# Designing a minibinder against a PemK/MazF family toxin

The target is a type II toxin-antitoxin system PemK/MazF family toxin from *Negativicoccus succinicivorans*.

Target sequence: MEIGEWEVWWAFVKFEDSSQIKRRPVLILGTGEIAIIAPLTSHEPRKGYVGEYELRSWQKVGLSKPSVIRLSKKGKINSKYLDCKIGVLPGGDIERIKIVMEFHQL

Starting binder sequence: QKIPTNLSGLQGWLAHLQYLRKMMPKFEKKLKATDFTKEEFNLIYKAFLKKKKRNKKLIKLAKKLVKEKKIEVAAAEA

Co-folded model of the target and the binder:
């Protein structure tokens, strides 16, 4: 399975507070057998948290709702839990996210 | 961020803080060159200014601690 940086994928993810595995969109930040990902949510950005990036291009990417990438919640998953590709972030979003992550040391 | 307790460690910590200070204008320049919305820019720019102000305070503190440790070492050798 070929995954690329800055792609958005459906993934099967387990939340820390739940025994349930949920299928959620994730942003690929690192590739390999162990992928580095950040979750997406349709909820509004959380006040007081850094790295709540409002995706400007959610429609172009292929998402059905306005979405926020929670860069502070990036983590590792085995790439076998990546289900299918939704799309790729446009360059404008990529550059903005790089600045946000660099500045907040994410 | 742990403050070192020996002179060599304090000097290294100060050098690191001065390196970060040197790099802060590069972040500001990059931020201004990117097409953030006004709201996004203000949010990030305020955070940048806060970090810049904190770094300046830490450099002043580090210099003071190095000076105090140099005096302490010199007194012990006399």
């Amino acid at each position: 399975m070929e995954i690329g940086e800055w792609e958005v994928w459906w993934a099967f993810v387990k939340f820390e507070d739940s025994s349930q595995i949920k299928r959620r969109p994730v942003l690929i930040l690192g590739t390999g057998e162990i992928a580095i990902i950040a979750p997406l949510t349709s909820h509004e950005p959380r006040k007081g948290y850094v790295g709540e990036y409002e995706l400007r291009s959610w429609q172009k990417v292929g998402l059905s709702k306005p979405s926020v990438i929670r860069l502070s919640k990036k983590g590792k998953i085995n790439s076998k839990y990546l289900d299918c590709k939704i799309g790729v972030l446009p360059g404008g979003d990529i550059e903005r996210i790089k600045i946000v992550m660099e500045f907040h040391q994410l | 961020q742990k403050i070192p307790t020996n002179l060599s460690g304090l000097q290294g910590w100060l050098a690191h803080l001065q390196y970060l200070r040197k790099m802060m204008p590069k972040f500001e320049k990059k931020l201004k060159a990117t097409d953030f919305t006004k709201e996004e820019f203000n949010l990030i720019y305020k955070a940048f200014l806060k970090k810049k102000k904190r770094n300046k305070k830490l450099i002043k503190l580090a210099k003071k601690l190095v000076k105090e440790k140099k005096i302490e070492v010199a007194a012990a050798e006399a």

Every structure and outcome described here was computed by a structure prediction model, not measured in a laboratory.

## K30L/D35N

The first round edited two binder positions: Lys30 in helix 1 became leucine, and Asp35 in the following loop became asparagine. The double variant underperformed the parent sequence in silico, so the parent was kept. Both edits removed a charge, but neither the parent nor the variant had a reliable predicted pose, so no contact can explain the result.

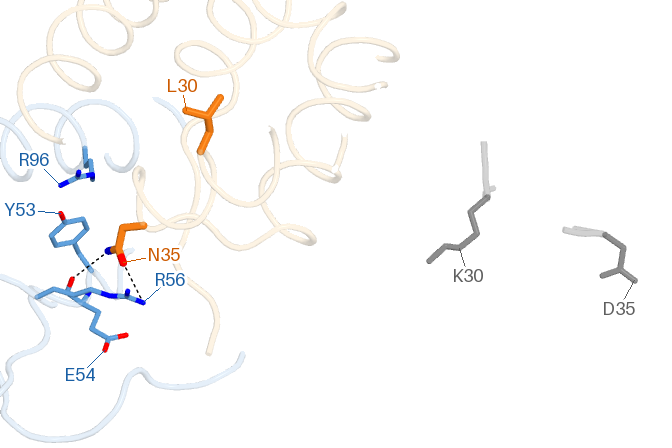
Close-up of K30L and D35N, with the old binder laid onto the new pose: old side chains in gray, new ones in orange, and target residues Tyr53, Glu54, Arg56 and Arg96 in blue. Each close-up shows one of several predicted models, with close polar atoms joined by dashes; the discussion ignores those that don't recur across predictions.

## A47Y

Next, Ala47 in the binder's helix 2 was exchanged for tyrosine, a far bulkier, aromatic side chain. By the score this was inferior to the parent sequence, and the edit was dropped. Again there was no dependable pose before or after, so the cause stays open.

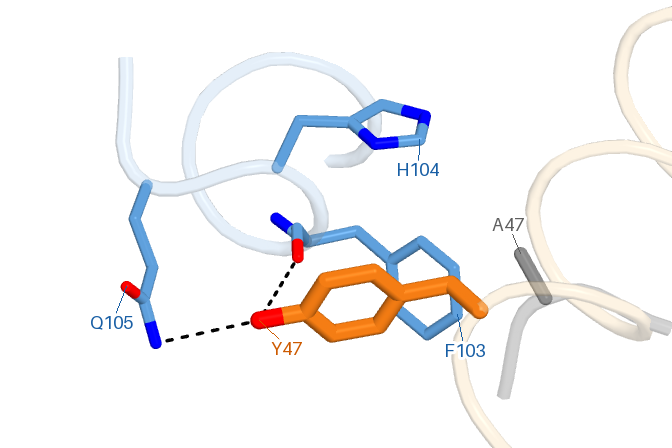
Close-up of A47Y with target residues Phe103, His104 and Gln105.

## F48H

One helical turn from Ala47 lies Phe48, also in helix 2. This round replaced it with histidine, which is smaller and more polar but still aromatic. The variant outperformed the parent sequence by a large margin in silico and became the new parent. A believable pose now appeared, with binder His48 against target Phe103. Two aromatic rings can pair well, which probably suits this spot, but phenylalanine is aromatic too, so the contacts do not show why histidine did better.

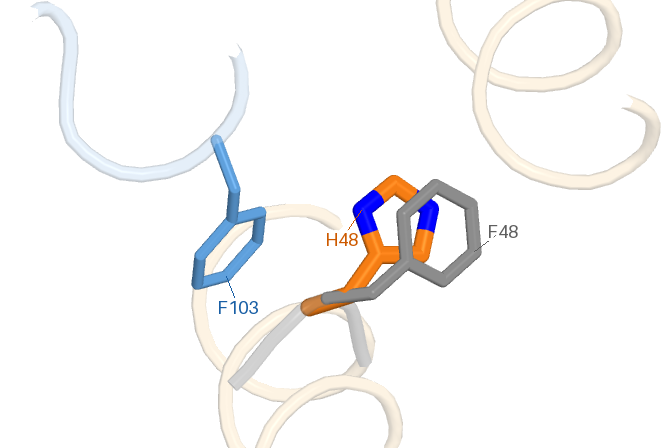
Close-up of F48H with target residue Phe103.

## F36L

Phe36 sits in the loop between the binder's two helices, and here it became leucine, which is still hydrophobic but has no ring. The variant was far inferior to the parent sequence by the score and was not carried forward. In the parent, Phe36 lay against target Arg96, Ile99 and Val100; with leucine the model no longer settled on a pose. The likely reason is that leucine offers less surface to cover this patch.

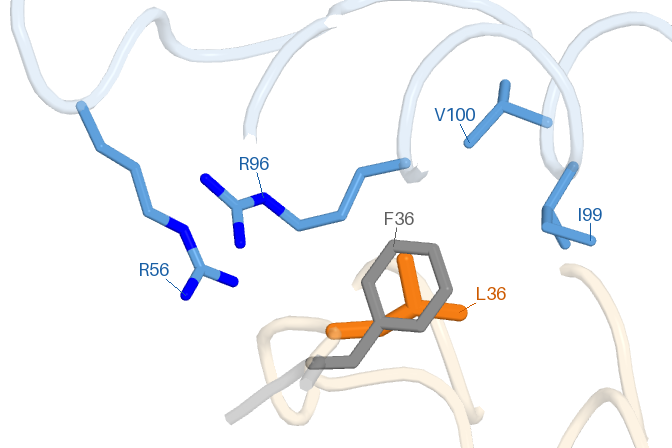
Close-up of F36L with target residues Arg56, Arg96, Ile99 and Val100.

## F36E/K51Y

This round changed the same loop residue, Phe36, to glutamate, and Lys51 in helix 2 to tyrosine. The pair heavily underperformed the parent sequence in silico, and the parent stood. Phe36 had covered target Arg96, Ile99 and Val100, while the side chain of Lys51 hydrogen-bonded to the backbone of target Phe103 and rested on that residue. The variant had no trustworthy pose. A charged glutamate is probably a poor partner for Ile99 and Val100, even with Arg96 nearby, but the two edits cannot be separated.

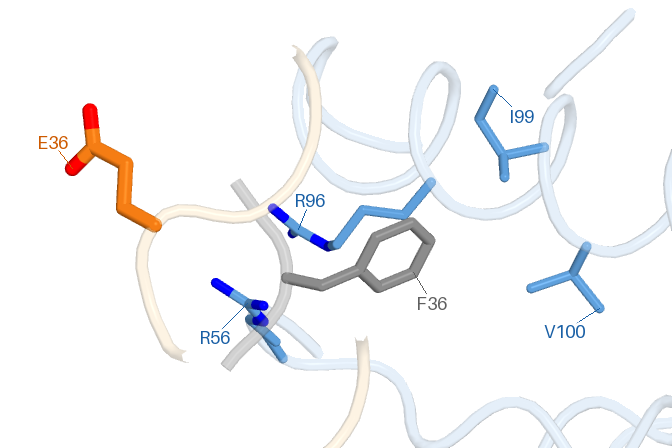
Close-up of F36E, with the variant laid onto the earlier design's pose, and target residues Arg56, Arg96, Ile99 and Val100.

## K50E/I71A

Both of these edits fell in helix 2: Lys50 became glutamate, reversing its charge, and Ile71 became alanine, trimming its side chain. Together they were far superior to the parent sequence by the score, and both were carried forward. Neither position had a steady contact with the target, before or after. The gains lay elsewhere: binder Leu20 and Phe27 now met target Leu106, and Leu31 met Ile99. The effect therefore looks indirect, and the contacts do not say which edit produced it.

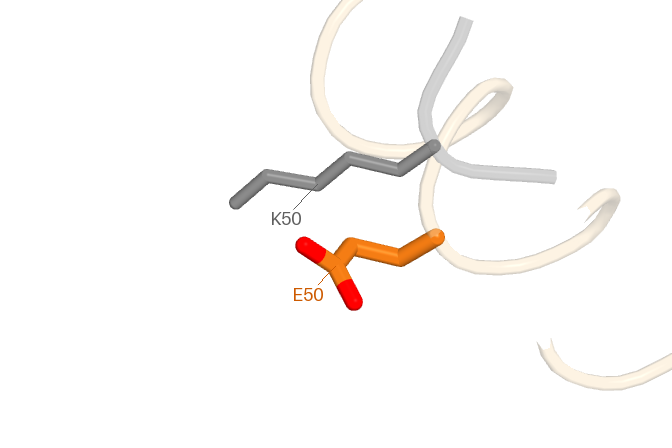
Close-up of K50E, with no target residue close enough to be drawn.

## D35Y/A47R

Here Asp35, in the loop, became tyrosine, and Ala47, in helix 2, became arginine. The result was far inferior to the parent sequence by the score, and neither edit was kept. In the parent, Asp35 formed salt bridges with target Arg56 and Arg96, and its backbone hydrogen-bonded to Arg56; Ala47 sat against Phe103. No dependable pose survived. Losing a negative charge that faced two arginines is a plausible cause, though the arginine at 47 may have contributed as much.

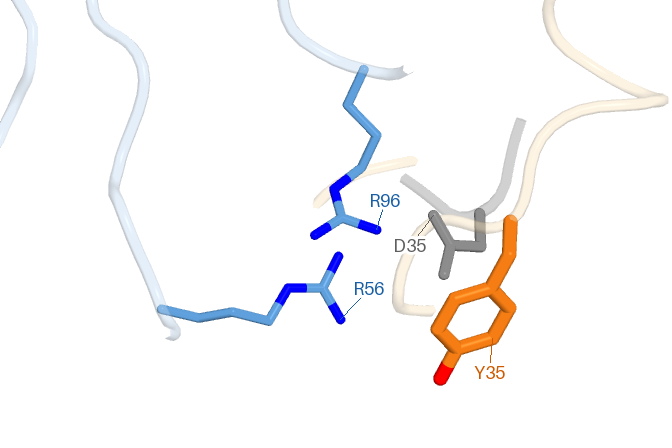
Close-up of D35Y with target residues Arg56 and Arg96.

## F36K

The loop residue Phe36 was edited again, this time to lysine and on its own. It underperformed the parent sequence severely in silico, so Phe36 remained. The parent's phenylalanine lay on target Arg96 and Ile99, and the lysine variant gave no pose to rely on. Lysine's positive charge would be expected to sit badly beside Arg96.

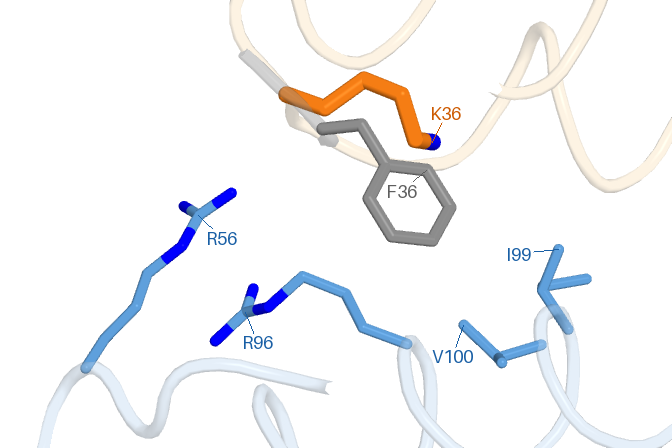
Close-up of F36K, with the variant laid onto the earlier design's pose, and target residues Arg56, Arg96, Ile99 and Val100.

## E40W

Glu40, near the start of helix 2, was exchanged for tryptophan, trading a negative charge for a large aromatic surface. This was inferior by the score, and the parent sequence stayed in place. Glu40 had made a salt bridge with target Arg56. Trp40 instead lay against Val50, and binder Ile44 gained contact with Val50 and Val100. The added hydrophobic contact apparently did not make up for the lost charge pairing.

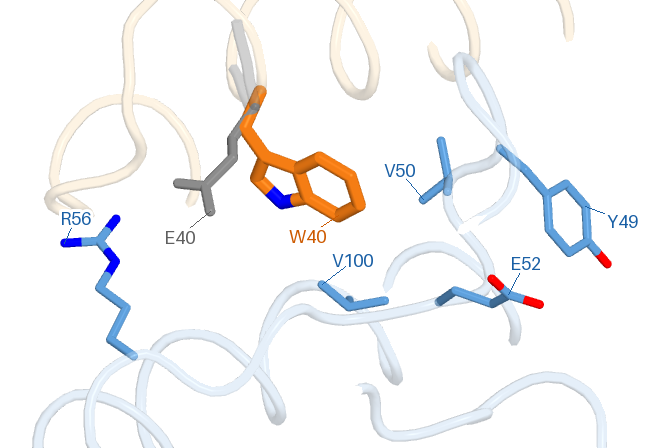
Close-up of E40W with target residues Tyr49, Val50, Glu52, Arg56 and Val100.

## F27K/H48V

Two aromatic residues were replaced at once: Phe27 in helix 1 by lysine, and His48 in helix 2 by valine. In silico the variant fell far short of the parent sequence and was discarded. Phe27 had touched target Ile99, Glu102, Phe103 and Leu106, and His48 had touched Phe103; the variant had no reliable pose. Both edits removed a ring from the area around Phe103, which may be why, but their shares cannot be told apart.

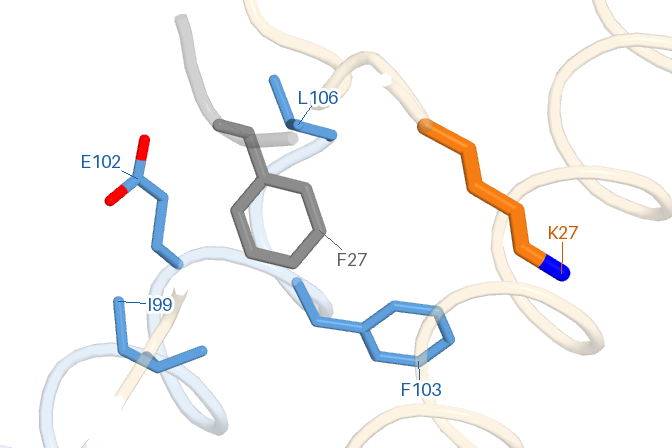
Close-up of F27K, with the variant laid onto the earlier design's pose, and target residues Ile99, Glu102, Phe103 and Leu106.

## T37F

Thr37, the loop residue next to Phe36, became phenylalanine, which is much larger and more hydrophobic. The variant was far inferior to the parent sequence by the score, and Thr37 was retained. The threonine had made only slight contact with target Arg56, yet the edit cost the design its confident pose. Perhaps the loop has no room for a second bulky ring here.

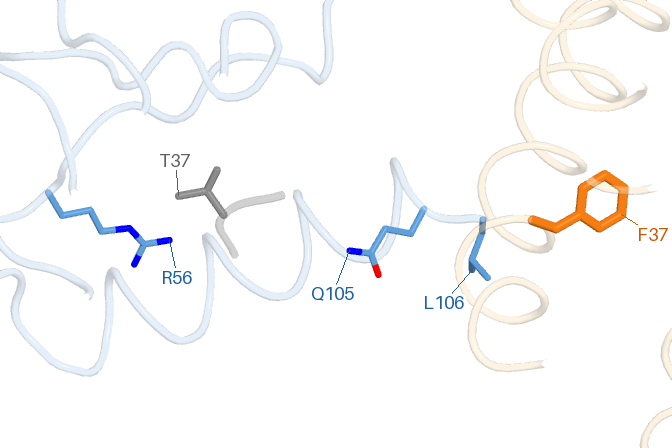
Close-up of T37F, with the variant laid onto the earlier design's pose, and target residues Arg56, Gln105 and Leu106.

## E40L

Glu40 in helix 2 was edited once more, now to leucine, which is hydrophobic and uncharged. It strongly underperformed the parent sequence in silico, and glutamate stayed. The salt bridge with target Arg56 is impossible for leucine, and no convincing pose remained. As with tryptophan, loss of the negative charge is the likeliest explanation.

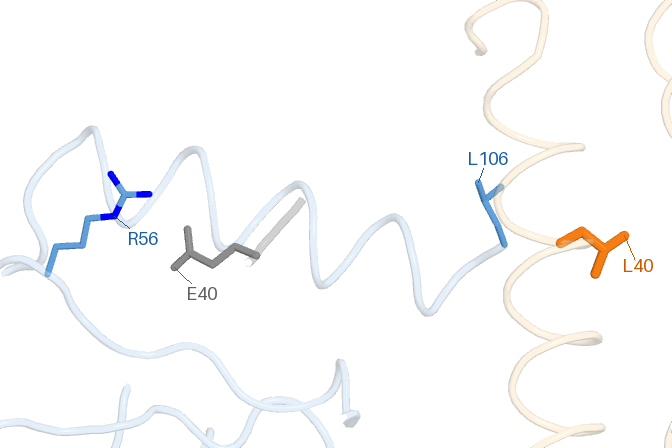
Close-up of E40L, with the variant laid onto the earlier design's pose, and target residues Arg56 and Leu106.

## M24Q/I44E

This pair put polar side chains in place of hydrophobic ones: Met24 in helix 1 became glutamine, and Ile44 in helix 2 became glutamate. By the score it was far inferior, and the parent sequence went on unchanged. Met24 had only grazed target Leu106, and Ile44 had lightly touched Val50, Val100 and Phe103. The pose was lost all the same. A charge among those hydrophobic residues would be unfavorable, but the round does not isolate either edit.

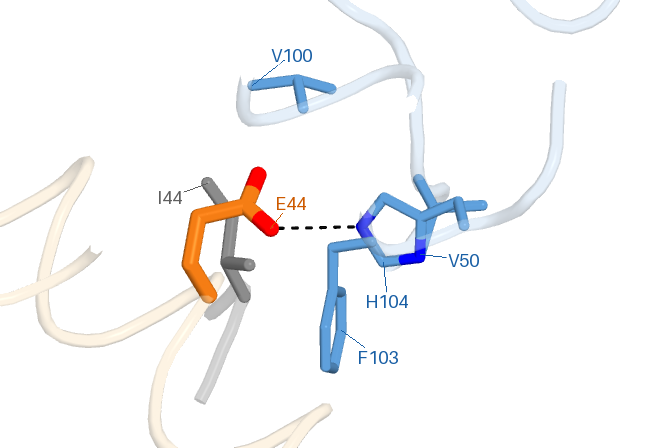
Close-up of I44E with target residues Val50, Val100, Phe103 and His104.

## F36W/K51Y

In this round Phe36, in the loop, became tryptophan, a larger aromatic, while Lys51, in helix 2, again became tyrosine. The double variant greatly underperformed the parent sequence in silico and was not adopted. Trp36 still covered target Arg96 and Ile99, and reached Val100 as well. Tyr51, however, only brushed Phe103, without lysine's hydrogen bond to that residue's backbone, and Leu20, Phe27 and Leu31 lost contacts with Leu106 and Ile99. The missing lysine may matter, but tryptophan's bulk could equally have shifted the helices.

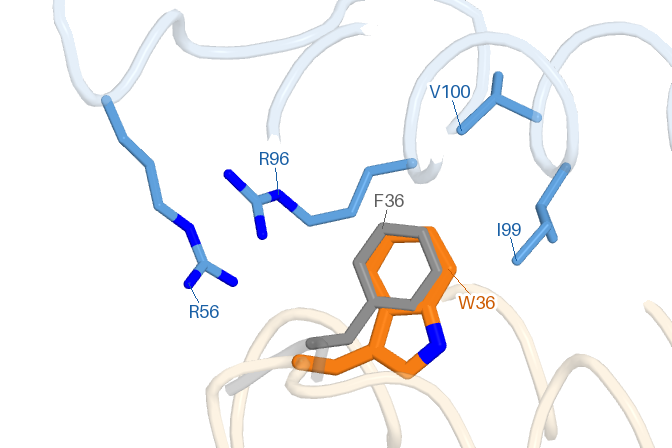
Close-up of F36W with target residues Arg56, Arg96, Ile99 and Val100.

## I44S

Ile44 in helix 2 was changed alone, to the small, polar serine. The outcome was far inferior by the score, and isoleucine was kept. Ser44 gained a hydrogen bond to target His104, and Leu31 gained contact with Phe103, but Leu20 lost Leu106 and Phe27 lost Ile99 and Glu102. Serine probably gives up hydrophobic surface that the helix needs here, even though Ile44's own contacts were light.

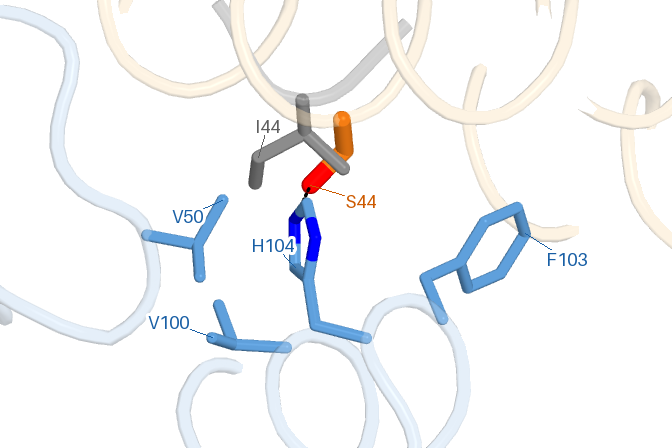
Close-up of I44S with target residues Val50, Val100, Phe103 and His104.

## L31F/H48F

Two phenylalanines were introduced together, at Leu31 in helix 1 and at His48 in helix 2. The variant was level with the parent sequence by the score, so the parent stayed. Phe31 kept the contact with target Ile99, and Phe48 kept Phe103 while adding Leu106. Met24 also gained Leu106, but Lys51 lost its hydrogen bond to the backbone of Phe103. These gains and losses may roughly cancel.

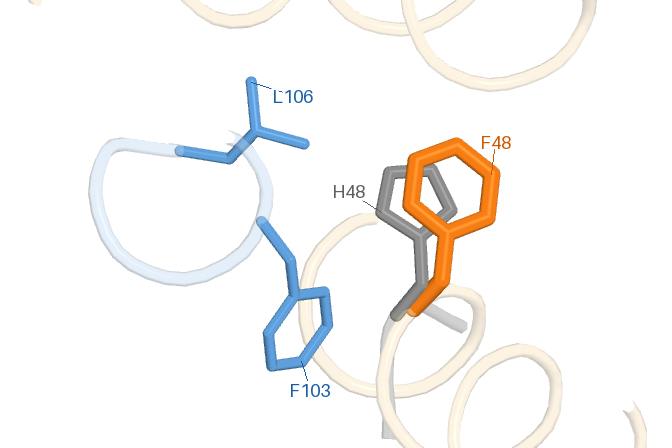
Close-up of H48F with target residues Phe103 and Leu106.

## A47G

Ala47 in helix 2 was reduced to glycine, removing its only side-chain carbon. This was far inferior to the parent sequence by the score, and alanine remained. Ala47 had rested on target Phe103, whereas Gly47 hardly met it. Glycine also makes helices more flexible, which may have added to the predicted loss.

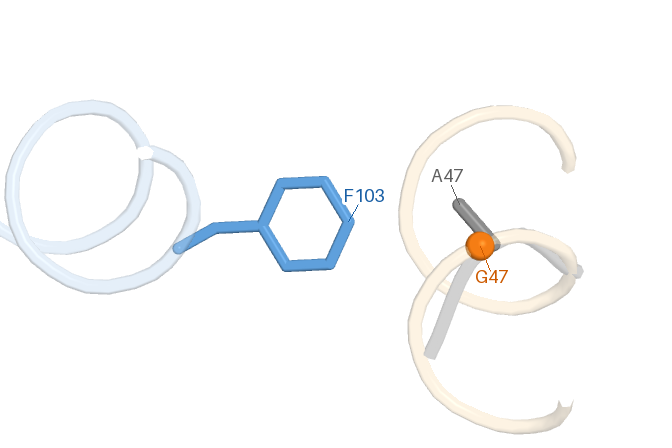
Close-up of A47G, with the old binder laid onto the new pose, and target residue Phe103.

## L20K/L43K

Two leucines became lysines, Leu20 in helix 1 and Leu43 in helix 2. In silico the variant neither outperformed nor underperformed the parent sequence to any real degree, and it was not carried forward. Lys20 still lay on target Leu106 and added a hydrogen bond to its backbone. Lys43 kept Gly48 and Val50, and gained Tyr49, including a hydrogen bond to its backbone. Lysine's long carbon chain can probably stand in for leucine here.

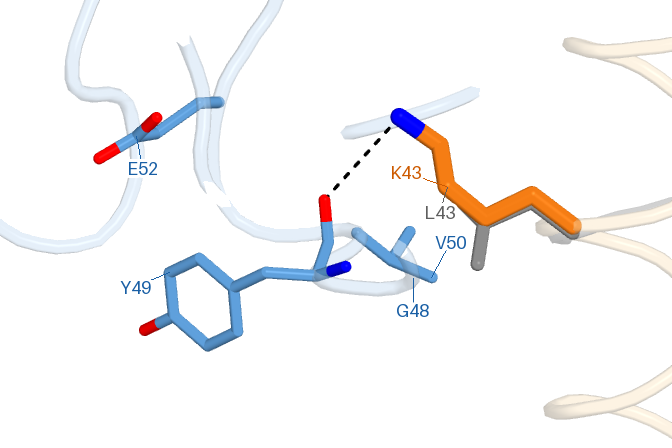
Close-up of L43K with target residues Gly48, Tyr49, Val50 and Glu52.

## The best sequence

The best design overall was the parent sequence left standing after these rounds: the starting binder with F48H/K50E/I71A. It was far superior to the start by the score, with a confident predicted interface.

Final binder sequence: QKIPTNLSGLQGWLAHLQYLRKMMPKFEKKLKATDFTKEEFNLIYKAHLEKKKRNKKLIKLAKKLVKEKKAEVAAAEA

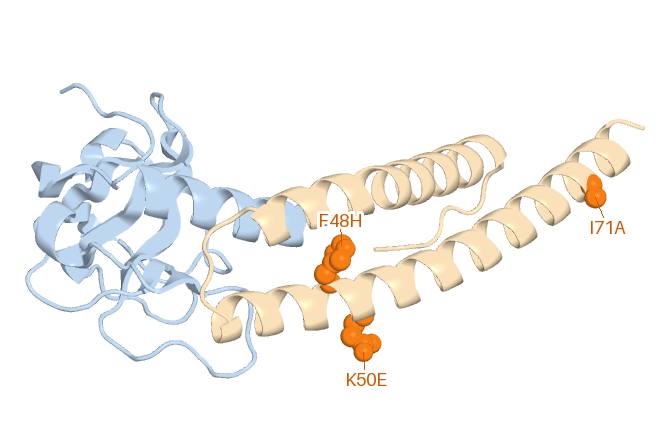
The whole final complex, with the target in pale blue, the binder in pale orange, and the side chains that differ from the start as orange spheres.

## What this target wants from a binder

The predictions favor a loop that brings an aromatic ring and negative charge to the target's arginines. Phe36 covers Arg96 and Ile99; leucine and lysine each failed there alone, while glutamate and tryptophan failed alongside K51Y. Asp35 and Glu40 answer Arg56, and Asp35 also Arg96. Both uncharged replacements at Glu40 ranked lower; the evidence for Asp35 is weaker, since its edits always came with others. Bulk at Thr37 is best avoided.

Around target Phe103, the predictions favor a small Ala47, since glycine, tyrosine and, in a pair, arginine all lost ground. Position 48 seems to want an aromatic: histidine did best, and phenylalanine held level later, beside L31F. Lys51 reaches Phe103's backbone, though tyrosine was tried there only with Phe36 also changed.

Hydrophobic side chains suit the rest of the surface. Phe27 spans Ile99 to Leu106, with lysine there tested only beside H48V, and Leu31 meets Ile99. Ile44 should stay hydrophobic, despite its light contacts. Leu20 and Leu43 appear more forgiving, as lysine at both together cost nothing noticeable. Finally, K50E/I71A suggests that positions away from the target can matter too, for reasons the contacts leave open.